# Two Helices on an NTF2-Family Protein: A Study Guide

The target is a nuclear transport factor 2 family protein from Pseudomonadota.

Target sequence: MLENNKKIVREFFEVLPSGNVPTSLFTEDMRFWSISGGTADMARFLGGAKLLAAIFDGGLNYQITSLTAEEDRVVAEIKSSGTLITGEAFNNSHVFSFRIKNGRIAAASEFMDMVAVREKLLPLMQQAAAAASKS

Starting binder sequence: SSEEFIEFLIYLAGLIMKKFAERIEEAKEEIAERNASDGEDVEEEIEEAVDEIEEQLRDVLEHLLYLAEEAR

Computed backbone of the complex, before any changes:
């Protein structure tokens, strides 16, 4: 059911900012891929979600701007926004592509603007290197 | 390199620990202020809030350790 598949994807984005994503949303053998983090199984994805929620003050908000569903696929166009724990604003645009099997997410791929990611990540890496050289 | 990534993870862990310490103090202040006219059970409510925040921190630090081990 295409509308039920969209509903599952909406639920995913509703819970994602909390970092506490219920495993019941996924098949047991789910695989997630992101251009920023590569391939992840369930454990790696869940830990990554908790980490992402921890580095944004109040979590990273996801706004669905479009959902397109066909057969077992759902494509979500997303705008994300948040405040890093450093106090800096972060905004990004994403495309997620989901595969739904038996009412659960079996796979997902995520693309995003990596320029925005690197612009916020690079200063932190420079700060980390500076801190390491002082010790 | 893997060394640079591990340095980054360590630095990030420090920032996260500092932020969670601030959240703990904010939670204590909020609970105390909300219950200023009723002093009973404030200590228990604070302990429960702190335990929850510390559990979240533990989960995140364990994941950072996992990522560091993977990078080695």
């Amino acid at each position: 059911m295409l509308e039920n598949n969209k509903k599952i994807v909406r639920e995913f984005f509703e819970v994602l900012p909390s970092g506490n994503v219920p495993t019941s949303l996924f098949t047991e053998d789910m695989r997630f891929w992101s251009i920023s983090g590569g391939t992840a199984d369930m454990a790696r994805f869940l830990g990554g979600a908790k980490l992402l929620a921890a580095i944004f003050d109040g979590g990273l908000n996801y706004q669905i701007t479009s959902l397109t569903a066909e057969e077992d696929r759902v494509v979500a166009e997303i705008k994300s926004s948040g405040t890093l724990i450093t106090g800096e604003a972060f905004n990004n645009s994403h495309v997620f592509s989901f595969r739904i099997k038996n009412g659960r997410i079996a796979a997902a791929s995520e693309f995003m603007d990596m320029v925005a990611v690197r612009e916020k990540l690079l200063p932190l890496m420079q700060q980390a290197a500076a801190a390491a050289s002082k010790s | 390199s893997s060394e640079e990534f591990i340095e980054f993870l360590i630095y990030l862990a420090g920032l996260i620990m500092k932020k969670f310490a601030e959240r703990i103090e904010e939670a204590k202040e909020e609970i105390a202020e909300r219950n200023a006219s009723d002093g009973e059970d404030v200590e228990e409510e604070i302990e429960e809030a702190v335990d929850e925040i510390e559990e979240q921190l533990r989960d995140v630090l364990e994941h950072l350790l996992y990522l560091a081990e993977e990078a080695r």

All structures and outcomes here are computed by a structure prediction model, not measured, and real binding may differ.

## Leu121 to Met125, and the glycines at 47 and 48

Problem: The first mutant carries F8L, A21P and H63Y. On the binder's helix 1, Phe8 packs against the target's Leu121, Leu124 and Met125, while Ala21 has no steady contact. On helix 2, His63 lies against the target's Arg44, Gly47, Gly48 and Leu51 and hydrogen-bonds to the backbone of Gly48. Does the trio help?

Solution: The calculation favors this mutant, so all three substitutions are kept and it becomes the current lead. Leu8 still meets Leu124 and Met125, and Tyr63 still covers Gly47, Gly48 and Leu51, though the bond to Gly48 is gone. Elsewhere, the binder's Leu15 now packs on the target's Ile85, and its Arg23 hydrogen-bonds to the backbone of Ala53 and Ala54. Tyr63's broad ring may suit the flat glycine surface, but no substitution is tested alone.

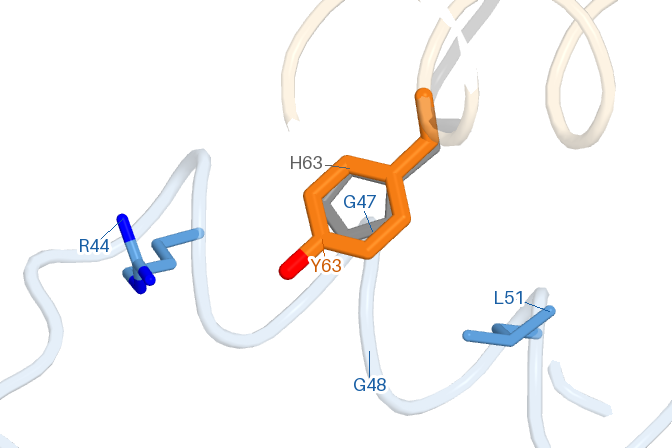
H63Y, with the old side chain in gray, the new one in orange, and the target's Arg44, Gly47, Gly48 and Leu51 in blue. Throughout, dashed lines are the polar contacts of just the one model drawn; the text follows the consensus of the predictions, so the two can differ.

Problem: Next come E4L, E22Q and D41T. Glu4, near the start of helix 1, only grazes the target's Met125. Glu22 and Asp41 have no steady contact. What does a greasier residue at position 4 bring in this company?

Solution: This mutant is expected to be a weaker binder, and the current lead stays. Leu4 does pack on Met125, nonpolar against nonpolar. However, the binder's Phe20 loses Ala54, and Arg23 loses its bonds to the backbone of Ala53 and Ala54. The contacts do not show which substitution is responsible.

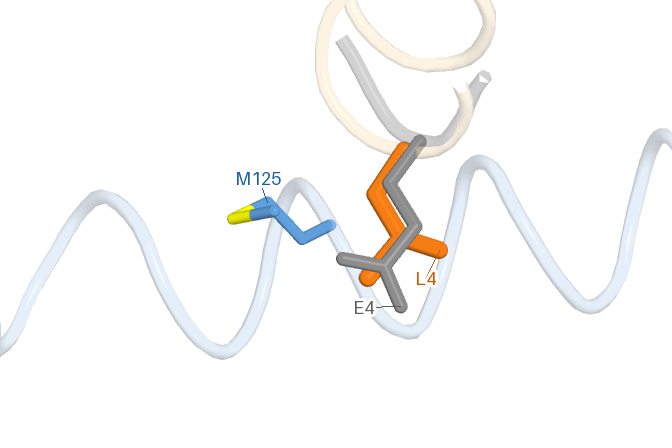
E4L beside the target's Met125.

## The polar edge at Asn20 and Lys50

Problem: Three helix 2 substitutions arrive together: E52Q, I53M and Q56D. Glu52 and Ile53 have no steady contact with the target, and Gln56 just brushes its Asn20. Is there anything to gain here?

Solution: Yes: the mutant is expected to be a stronger binder than the current lead, and it takes over that role with all three substitutions. Asp56 hydrogen-bonds to the target's Asn20 and forms a salt bridge with Lys50. Gln52 grazes Asn20, and Met53 touches nothing. Some contacts of Phe20 and Arg23 around Ala53 and Ala54 disappear. Placing a negative charge near Lys50 plausibly contributes, though the three changes are not separated.

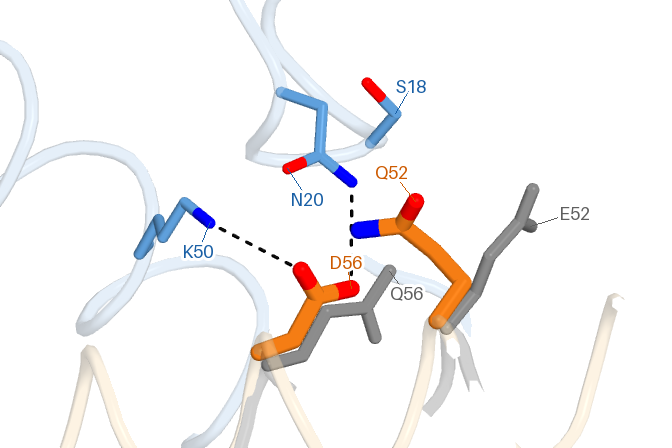
Q56D and E52Q, with the target's Ser18, Asn20 and Lys50.

Problem: E4L returns, now with G14E on helix 1 and N35G in the loop between the helices. Glu4 grazes the target's Met125; Gly14 and Asn35 have no steady contact. Does the new company matter?

Solution: The trio is predicted to be harmless, leaving the mutant level with the current lead, which is retained. Leu4 makes only the same glancing contact with Met125, and Glu14 and Gly35 touch nothing. With the interface hardly altered at these positions, an unchanged outcome is unsurprising.

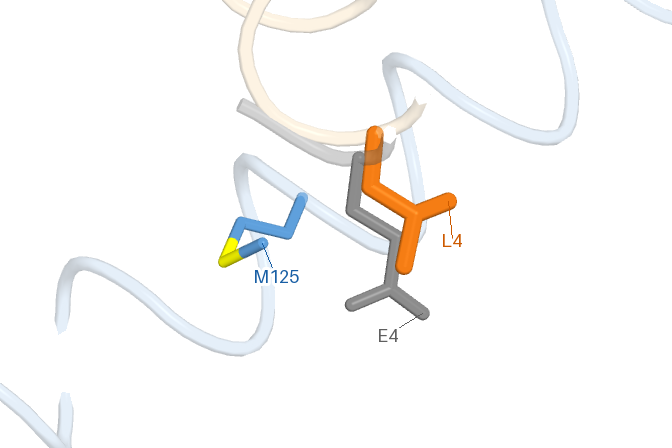
E4L in its second setting, with the target's Met125.

## The nonpolar seam at Leu51, Ala54 and Ile85

Problem: Consider I16H, L64Q and L67I. Ile16 of helix 1 packs on the target's Ala54, and Leu64 of helix 2 on its Leu51. Leu67 lightly touches Arg44 and Leu51. Can this seam accept more polar side chains?

Solution: The calculation strongly disfavors the mutant, so the current lead is unchanged. The model finds no dependable placement for the binder, so the new side chains have no contacts worth reading. A likely factor is that His16 and Gln64 bring polar groups to a nonpolar surface.

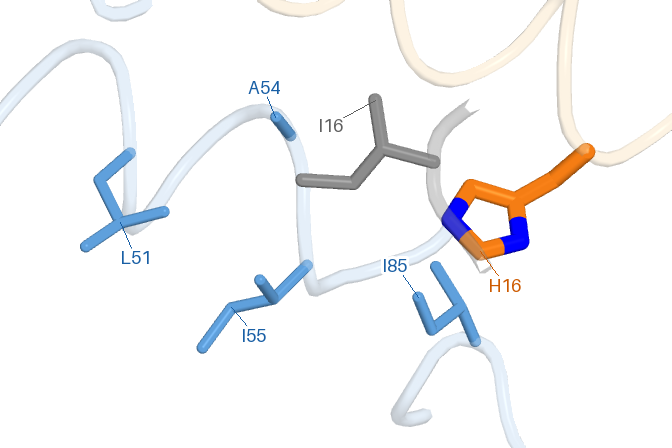
I16H laid onto the earlier design's pose, with the target's Leu51, Ala54, Ile55 and Ile85.

Problem: The following mutant combines L15Y, I16F and D59W. Leu15 packs on the target's Ile85 and Ile16 on its Ala54, both from helix 1. Asp59, on helix 2, packs on Lys50 and pairs with it in a salt bridge. What happens when all three become aromatic?

Solution: Together they are predicted to be very harmful, and none is adopted. The binder's position can no longer be trusted, so contacts cannot be compared. One probable cost is at position 59, where Trp has no charge to offer Lys50.

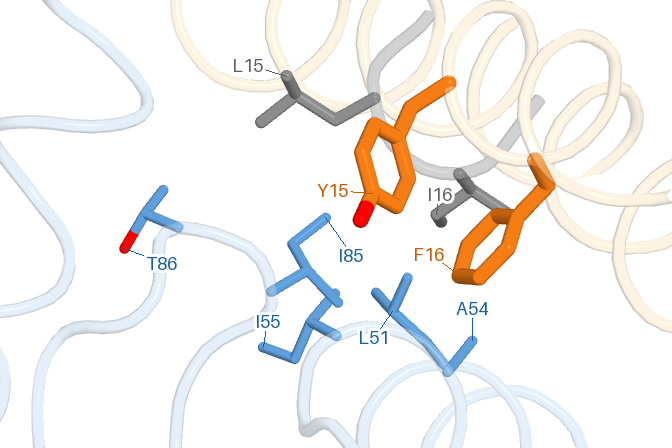
I16F and L15Y, with the target's Leu51, Ala54, Ile55, Ile85 and Thr86.

Problem: Now Y11Q, L15V and L64F are tried. Tyr11, in the middle of helix 1's contact face, hydrogen-bonds to the target's Gln127 and packs on Gln127, Ala128 and Ala131. Leu15 rests on Ile85, and Leu64 on Leu51. Can Gln stand in for Tyr?

Solution: A much weaker binder is expected, and the current lead holds. The model does not settle on a reliable arrangement. Gln can still hydrogen-bond but lacks the ring that covers the target's alanines, which may be part of the trouble; the other two changes could also contribute.

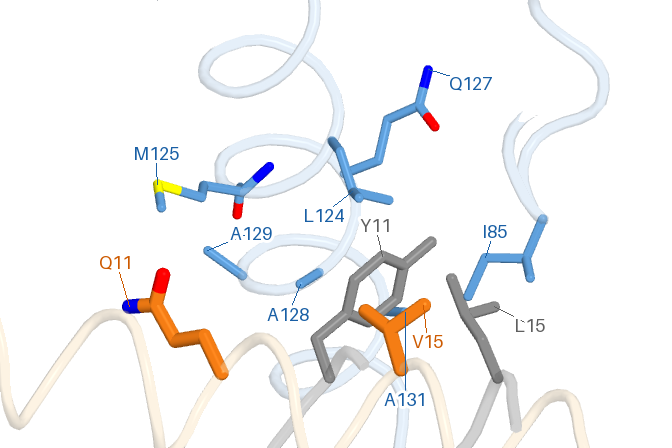
Y11Q and L15V, with the target's Ile85, Leu124, Met125, Gln127, Ala128, Ala129 and Ala131.

## From Ala132 back to Lys50

Problem: E7A, D41T and D56N are combined. Glu7, on helix 1, packs on the target's Ala132. Asp41 has no steady contact. Asp56 hydrogen-bonds to Asn20 and forms a salt bridge with Lys50. How much depends on these two acids at the interface?

Solution: Little, by this calculation: the mutant is rated about equal to the current lead, which stays in place. Ala7 only skims the target's Ala128, and Thr41 touches nothing. Asn56 gives up Asn20 and the salt bridge but hydrogen-bonds to Lys50, and this remaining polar link may explain why the change is tolerated.

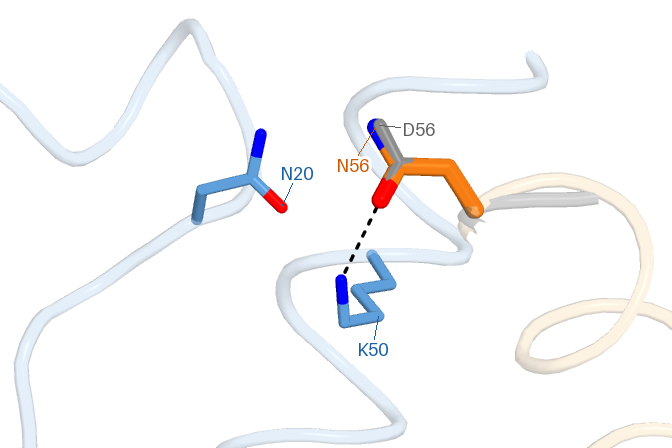
D56N, with the target's Asn20 and Lys50.

Problem: Another mutant shortens three side chains: E7D, L15T and Q52T. In the current lead, Glu7 packs on the target's Ala132, Leu15 on its Ile85, and Gln52 brushes Asn20. Is the shortening tolerated?

Solution: The calculation disfavors it, though not drastically, and the substitutions are dropped. Asp7 merely grazes Ala128 and Ala132, Thr15 still packs on Ile85, and Thr52 loses touch with Asn20. Thr is smaller and more polar than Leu, so a poorer match to Ile85 is a reasonable suspicion, not a proven cause.

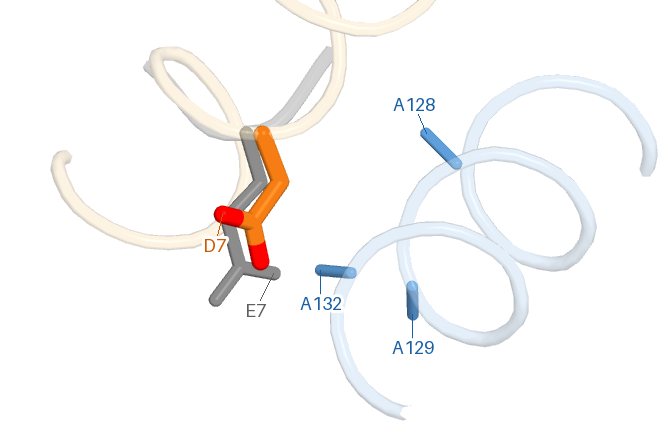
E7D, with the target's Ala128, Ala129 and Ala132.

## Lys50, Asp57 and the alanines near Gln127

Problem: Take L8V, D59W and V60K. Leu8 packs on the target's Leu124 and Met125. On helix 2, Asp59 pairs with Lys50, while Val60 packs on Lys50, Leu51 and Ala54. What does a lysine do at position 60?

Solution: This combination is predicted to be severely harmful, and the current lead remains. No trustworthy pose emerges, so the new contacts are unknown. Lys60 would bring a positive charge close to the target's own Lys50, a likely source of repulsion, while D59W removes a negative charge from the same area.

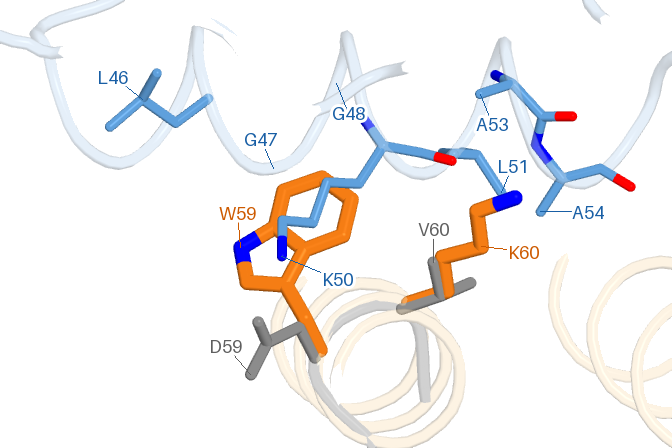
V60K and D59W laid onto the earlier design's pose, with the target's Leu46, Gly47, Gly48, Lys50, Leu51, Ala53 and Ala54.

Problem: Y11I, L15V and R23F all fall on helix 1. Tyr11 bonds to the target's Gln127 and covers Ala128 and Ala131; Leu15 packs on Ile85. Arg23 hydrogen-bonds to the backbone of Ala54 and Phe56 and forms a salt bridge with Asp57. Can nonpolar side chains do these jobs?

Solution: The mutant is strongly disfavored by the calculation and is not taken up. Its placement is too uncertain to interpret. Phe23 cannot pair with the charge on Asp57, which probably hurts, but the share owed to each substitution is unknown.

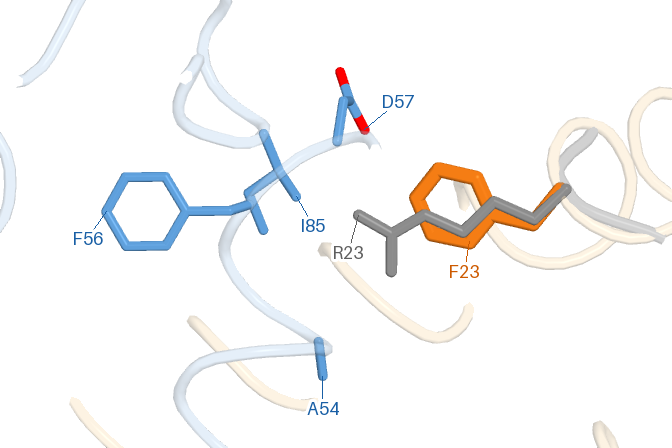
R23F laid onto the earlier design's pose, with the target's Ala54, Phe56, Asp57 and Ile85.

Problem: L15F, D56Y and L64M are next. Leu15 lies on the target's Ile85, and Leu64 on its Leu51. Asp56 hydrogen-bonds to Asn20 and pairs with Lys50. Is there room for larger or longer side chains?

Solution: The expected binder is far weaker, so the current lead is kept. The model gives no pose firm enough to show where Phe15, Tyr56 and Met64 go. Tyr is much bulkier than Asp, or than the Asn tolerated earlier at position 56, so crowding there is one possibility.

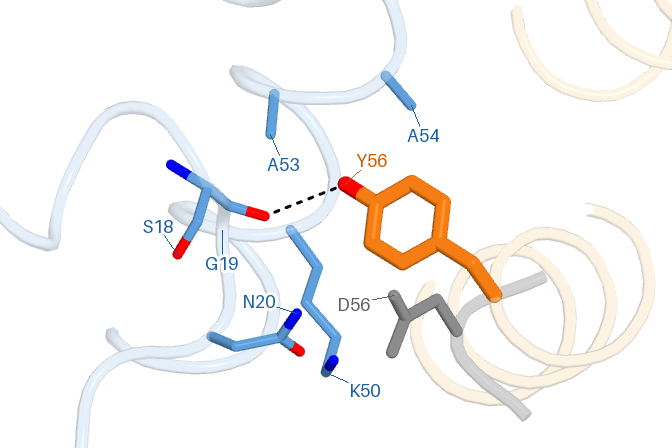
D56Y, with the target's Ser18, Gly19, Asn20, Lys50, Ala53 and Ala54.

Problem: In Y11S, Q52L and L64D, Tyr11 gives up its place against the target's Gln127, Ala128 and Ala131. Gln52 only brushes Asn20, and Leu64 packs on Leu51. What follows from a small residue at 11 and a charged one at 64?

Solution: A large loss is predicted, and nothing is carried forward. The binder has no well-defined position from which to read contacts. Asp64 would set a charge against the nonpolar Leu51, an unfavorable pairing that may contribute.

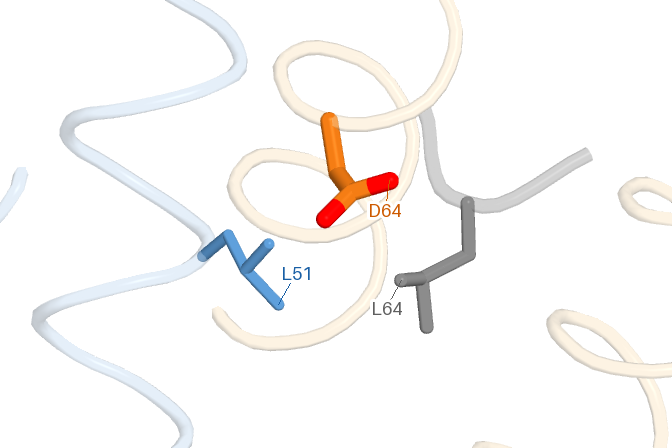
L64D laid onto the earlier design's pose, with the target's Leu51.

## The Arg44 corner

Problem: Y63N, L67M and E70F sit along the end of helix 2. Tyr63 hydrogen-bonds to the backbone of the target's Arg44 and packs on Gly47, Gly48 and Leu51. Leu67 grazes Arg44 and Leu51, and Glu70 forms a salt bridge with Arg44. Can the corner be rebuilt this way?

Solution: Not according to the calculation, which strongly disfavors the mutant; the current lead stands. The predicted arrangement is unreliable, so replacement contacts cannot be named. Phe70 has no negative charge for Arg44, a probable but unisolated cost.

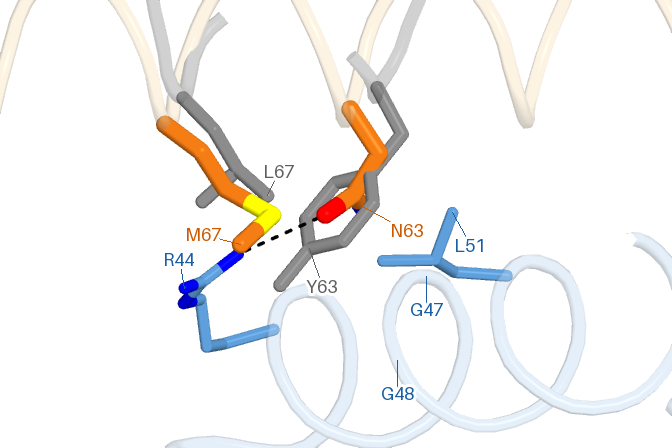
Y63N and L67M, with the target's Arg44, Gly47, Gly48 and Leu51.

## Leu8 and its partners across the interface

Problem: L8I is joined by D56Y and V60G. Leu8 packs on the target's Leu124 and Met125, Asp56 engages Asn20 and Lys50, and Val60 packs on Lys50, Leu51 and Ala54. How does this set fare?

Solution: It is predicted to be very harmful, so the lead does not change. The model cannot place the binder with confidence. Gly60 has no side chain to cover Leu51 and Ala54, a plausible weakness, while the effect of Ile8 remains hidden behind its companions.

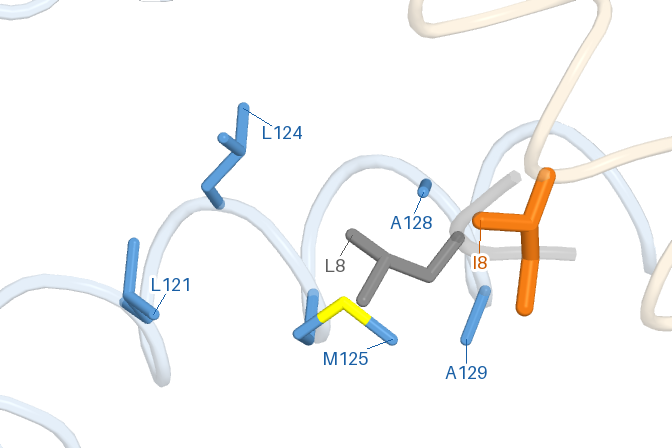
L8I, with the target's Leu121, Leu124, Met125, Ala128 and Ala129.

Problem: L8M, R23E and D56E form another trio. Leu8 packs on Leu124 and Met125 of the target. Arg23 bonds to the backbone of Ala54 and Phe56 and pairs with Asp57, and Asp56 contacts Asn20 and Lys50. What does reversing the charge at 23 do?

Solution: The mutant is expected to be a much weaker binder and is set aside. Its contacts are not resolved. Glu23 would place a negative charge near the target's negative Asp57, so repulsion is a likely part of the loss.

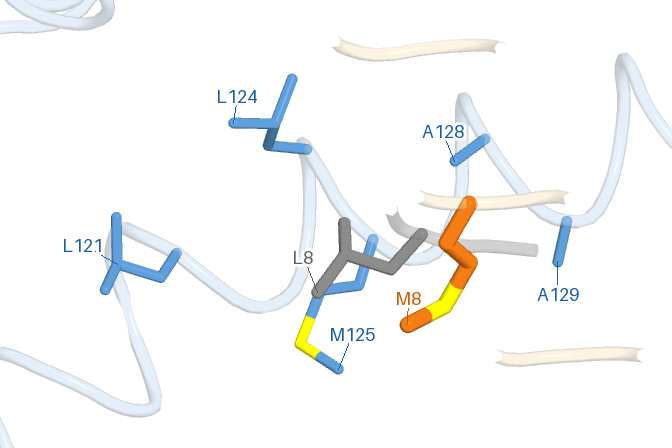
L8M, with the target's Leu121, Leu124, Met125, Ala128 and Ala129.

Problem: L8A, K19M and L64I are tested together. Leu8 packs on the target's Leu124 and Met125, Lys19 forms a salt bridge with Asp57, and Leu64 packs on Leu51. Are these side chains replaceable?

Solution: As a group, no: the calculation rates the mutant far below the current lead, which is retained. The binder's pose is again too doubtful to list contacts. Met19 is uncharged and cannot pair with Asp57, which may account for some of the damage.

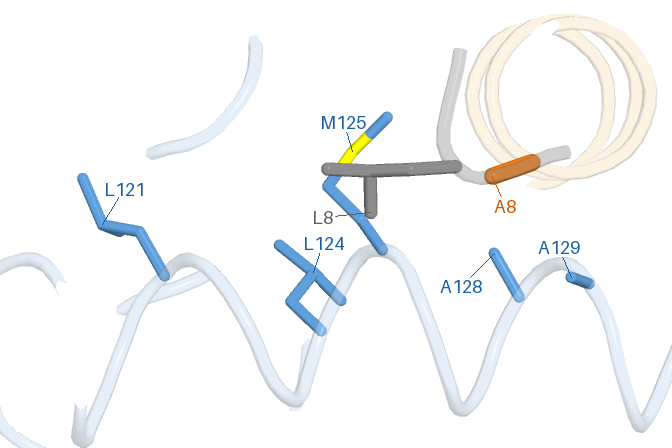
L8A, with the target's Leu121, Leu124, Met125, Ala128 and Ala129.

## Along helix 1, from Met125 to Ile85

Problem: E4I, E7R and I16Y change three places on helix 1. Glu4 grazes the target's Met125, Glu7 packs on Ala132, and Ile16 packs on Ala54. Can the helix take these larger changes?

Solution: They are predicted to be very harmful together, and the current lead survives. Ile4 still only grazes Met125, Arg7 has no steady contact, and Tyr16 keeps Ala54. The binder's Phe5 and Leu8 gain Leu121, and its Leu9 gains Leu51. In exchange, Asp56 loses Asn20, Val60 loses Ala54, and Tyr63 loses its bond to the backbone of Arg44. Perhaps the bulk of Tyr16 disturbs the fit, but this is not isolated.

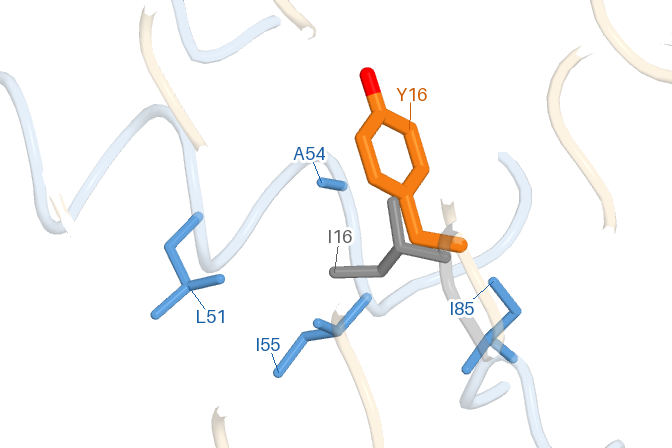
I16Y, with the target's Leu51, Ala54, Ile55 and Ile85.

Problem: E4Y, L15V and Y66D span both helices. Glu4 grazes the target's Met125, Leu15 packs on Ile85, and Tyr66, on helix 2, hydrogen-bonds to Arg44. Does a ring at 4 offset the other changes?

Solution: The calculation strongly disfavors the mutant, and the current lead is unchanged. Tyr4 packs on Met125, and Val15 still reaches Ile85, but Asp66 makes no steady contact. The binder's Tyr11 trades Ala131 for Leu124, and Arg23 loses its bond to the backbone of Phe56. The missing link between position 66 and Arg44 is one likely cost.

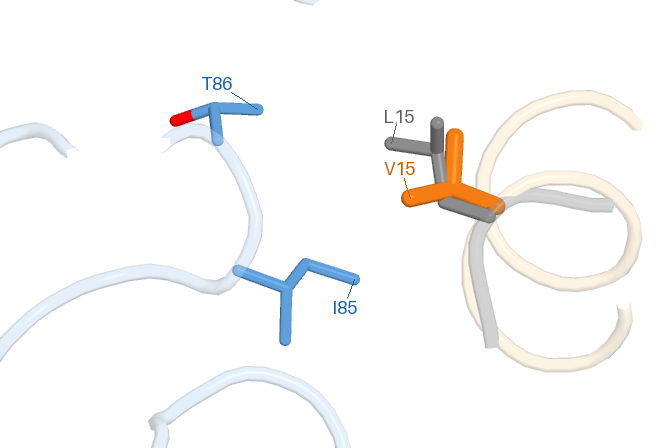
L15V, with the target's Ile85 and Thr86.

## The whole interface

The best design overall is the mutant that introduced E52Q, I53M and Q56D on top of F8L, A21P and H63Y. It is predicted to be a stronger binder than the starting design.

Final binder sequence: SSEEFIELLIYLAGLIMKKFPERIEEAKEEIAERNASDGEDVEEEIEEAVDQMEEDLRDVLEYLLYLAEEAR

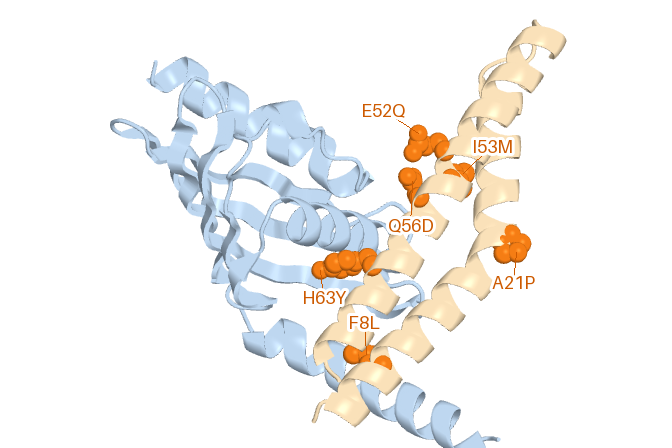
The whole final complex, with the target in pale blue, the binder in pale orange, and the side chains that differ from the start as orange spheres.

## What this target wants from a binder

The predictions favor a nonpolar seam with charged edges. On helix 1, Leu8 meets Leu124 and Met125, Tyr11 covers the alanines beside Gln127, Leu15 meets Ile85, and Ile16 meets Ala54. On helix 2, Val60 and Leu64 cover Leu51, and Tyr63 lies over the two glycines. Every replacement tried at these positions in the current lead appears in a weaker mutant, even some that remain nonpolar. Since they came in groups, the need for each exact side chain is suggested, not shown.

Around the seam, the predictions favor opposite charges: Lys19 and Arg23 toward Asp57, Asp59 toward Lys50, and Glu70 toward Arg44. Tyr66 adds a hydrogen bond to Arg44. Position 56 suits a small polar residue, with Asp in the best design and Asn apparently tolerated; Tyr and Glu appear only in much weaker mutants.

Positions 4 and 7 look more forgiving, since Leu4 and Ala7 each occur in a mutant level with the lead, but other changes there accompany losses. What the predictions advise against is putting polar or charged groups against Leu51, matching charges beside Lys50 or Asp57, and uncharged residues where a salt bridge already stands.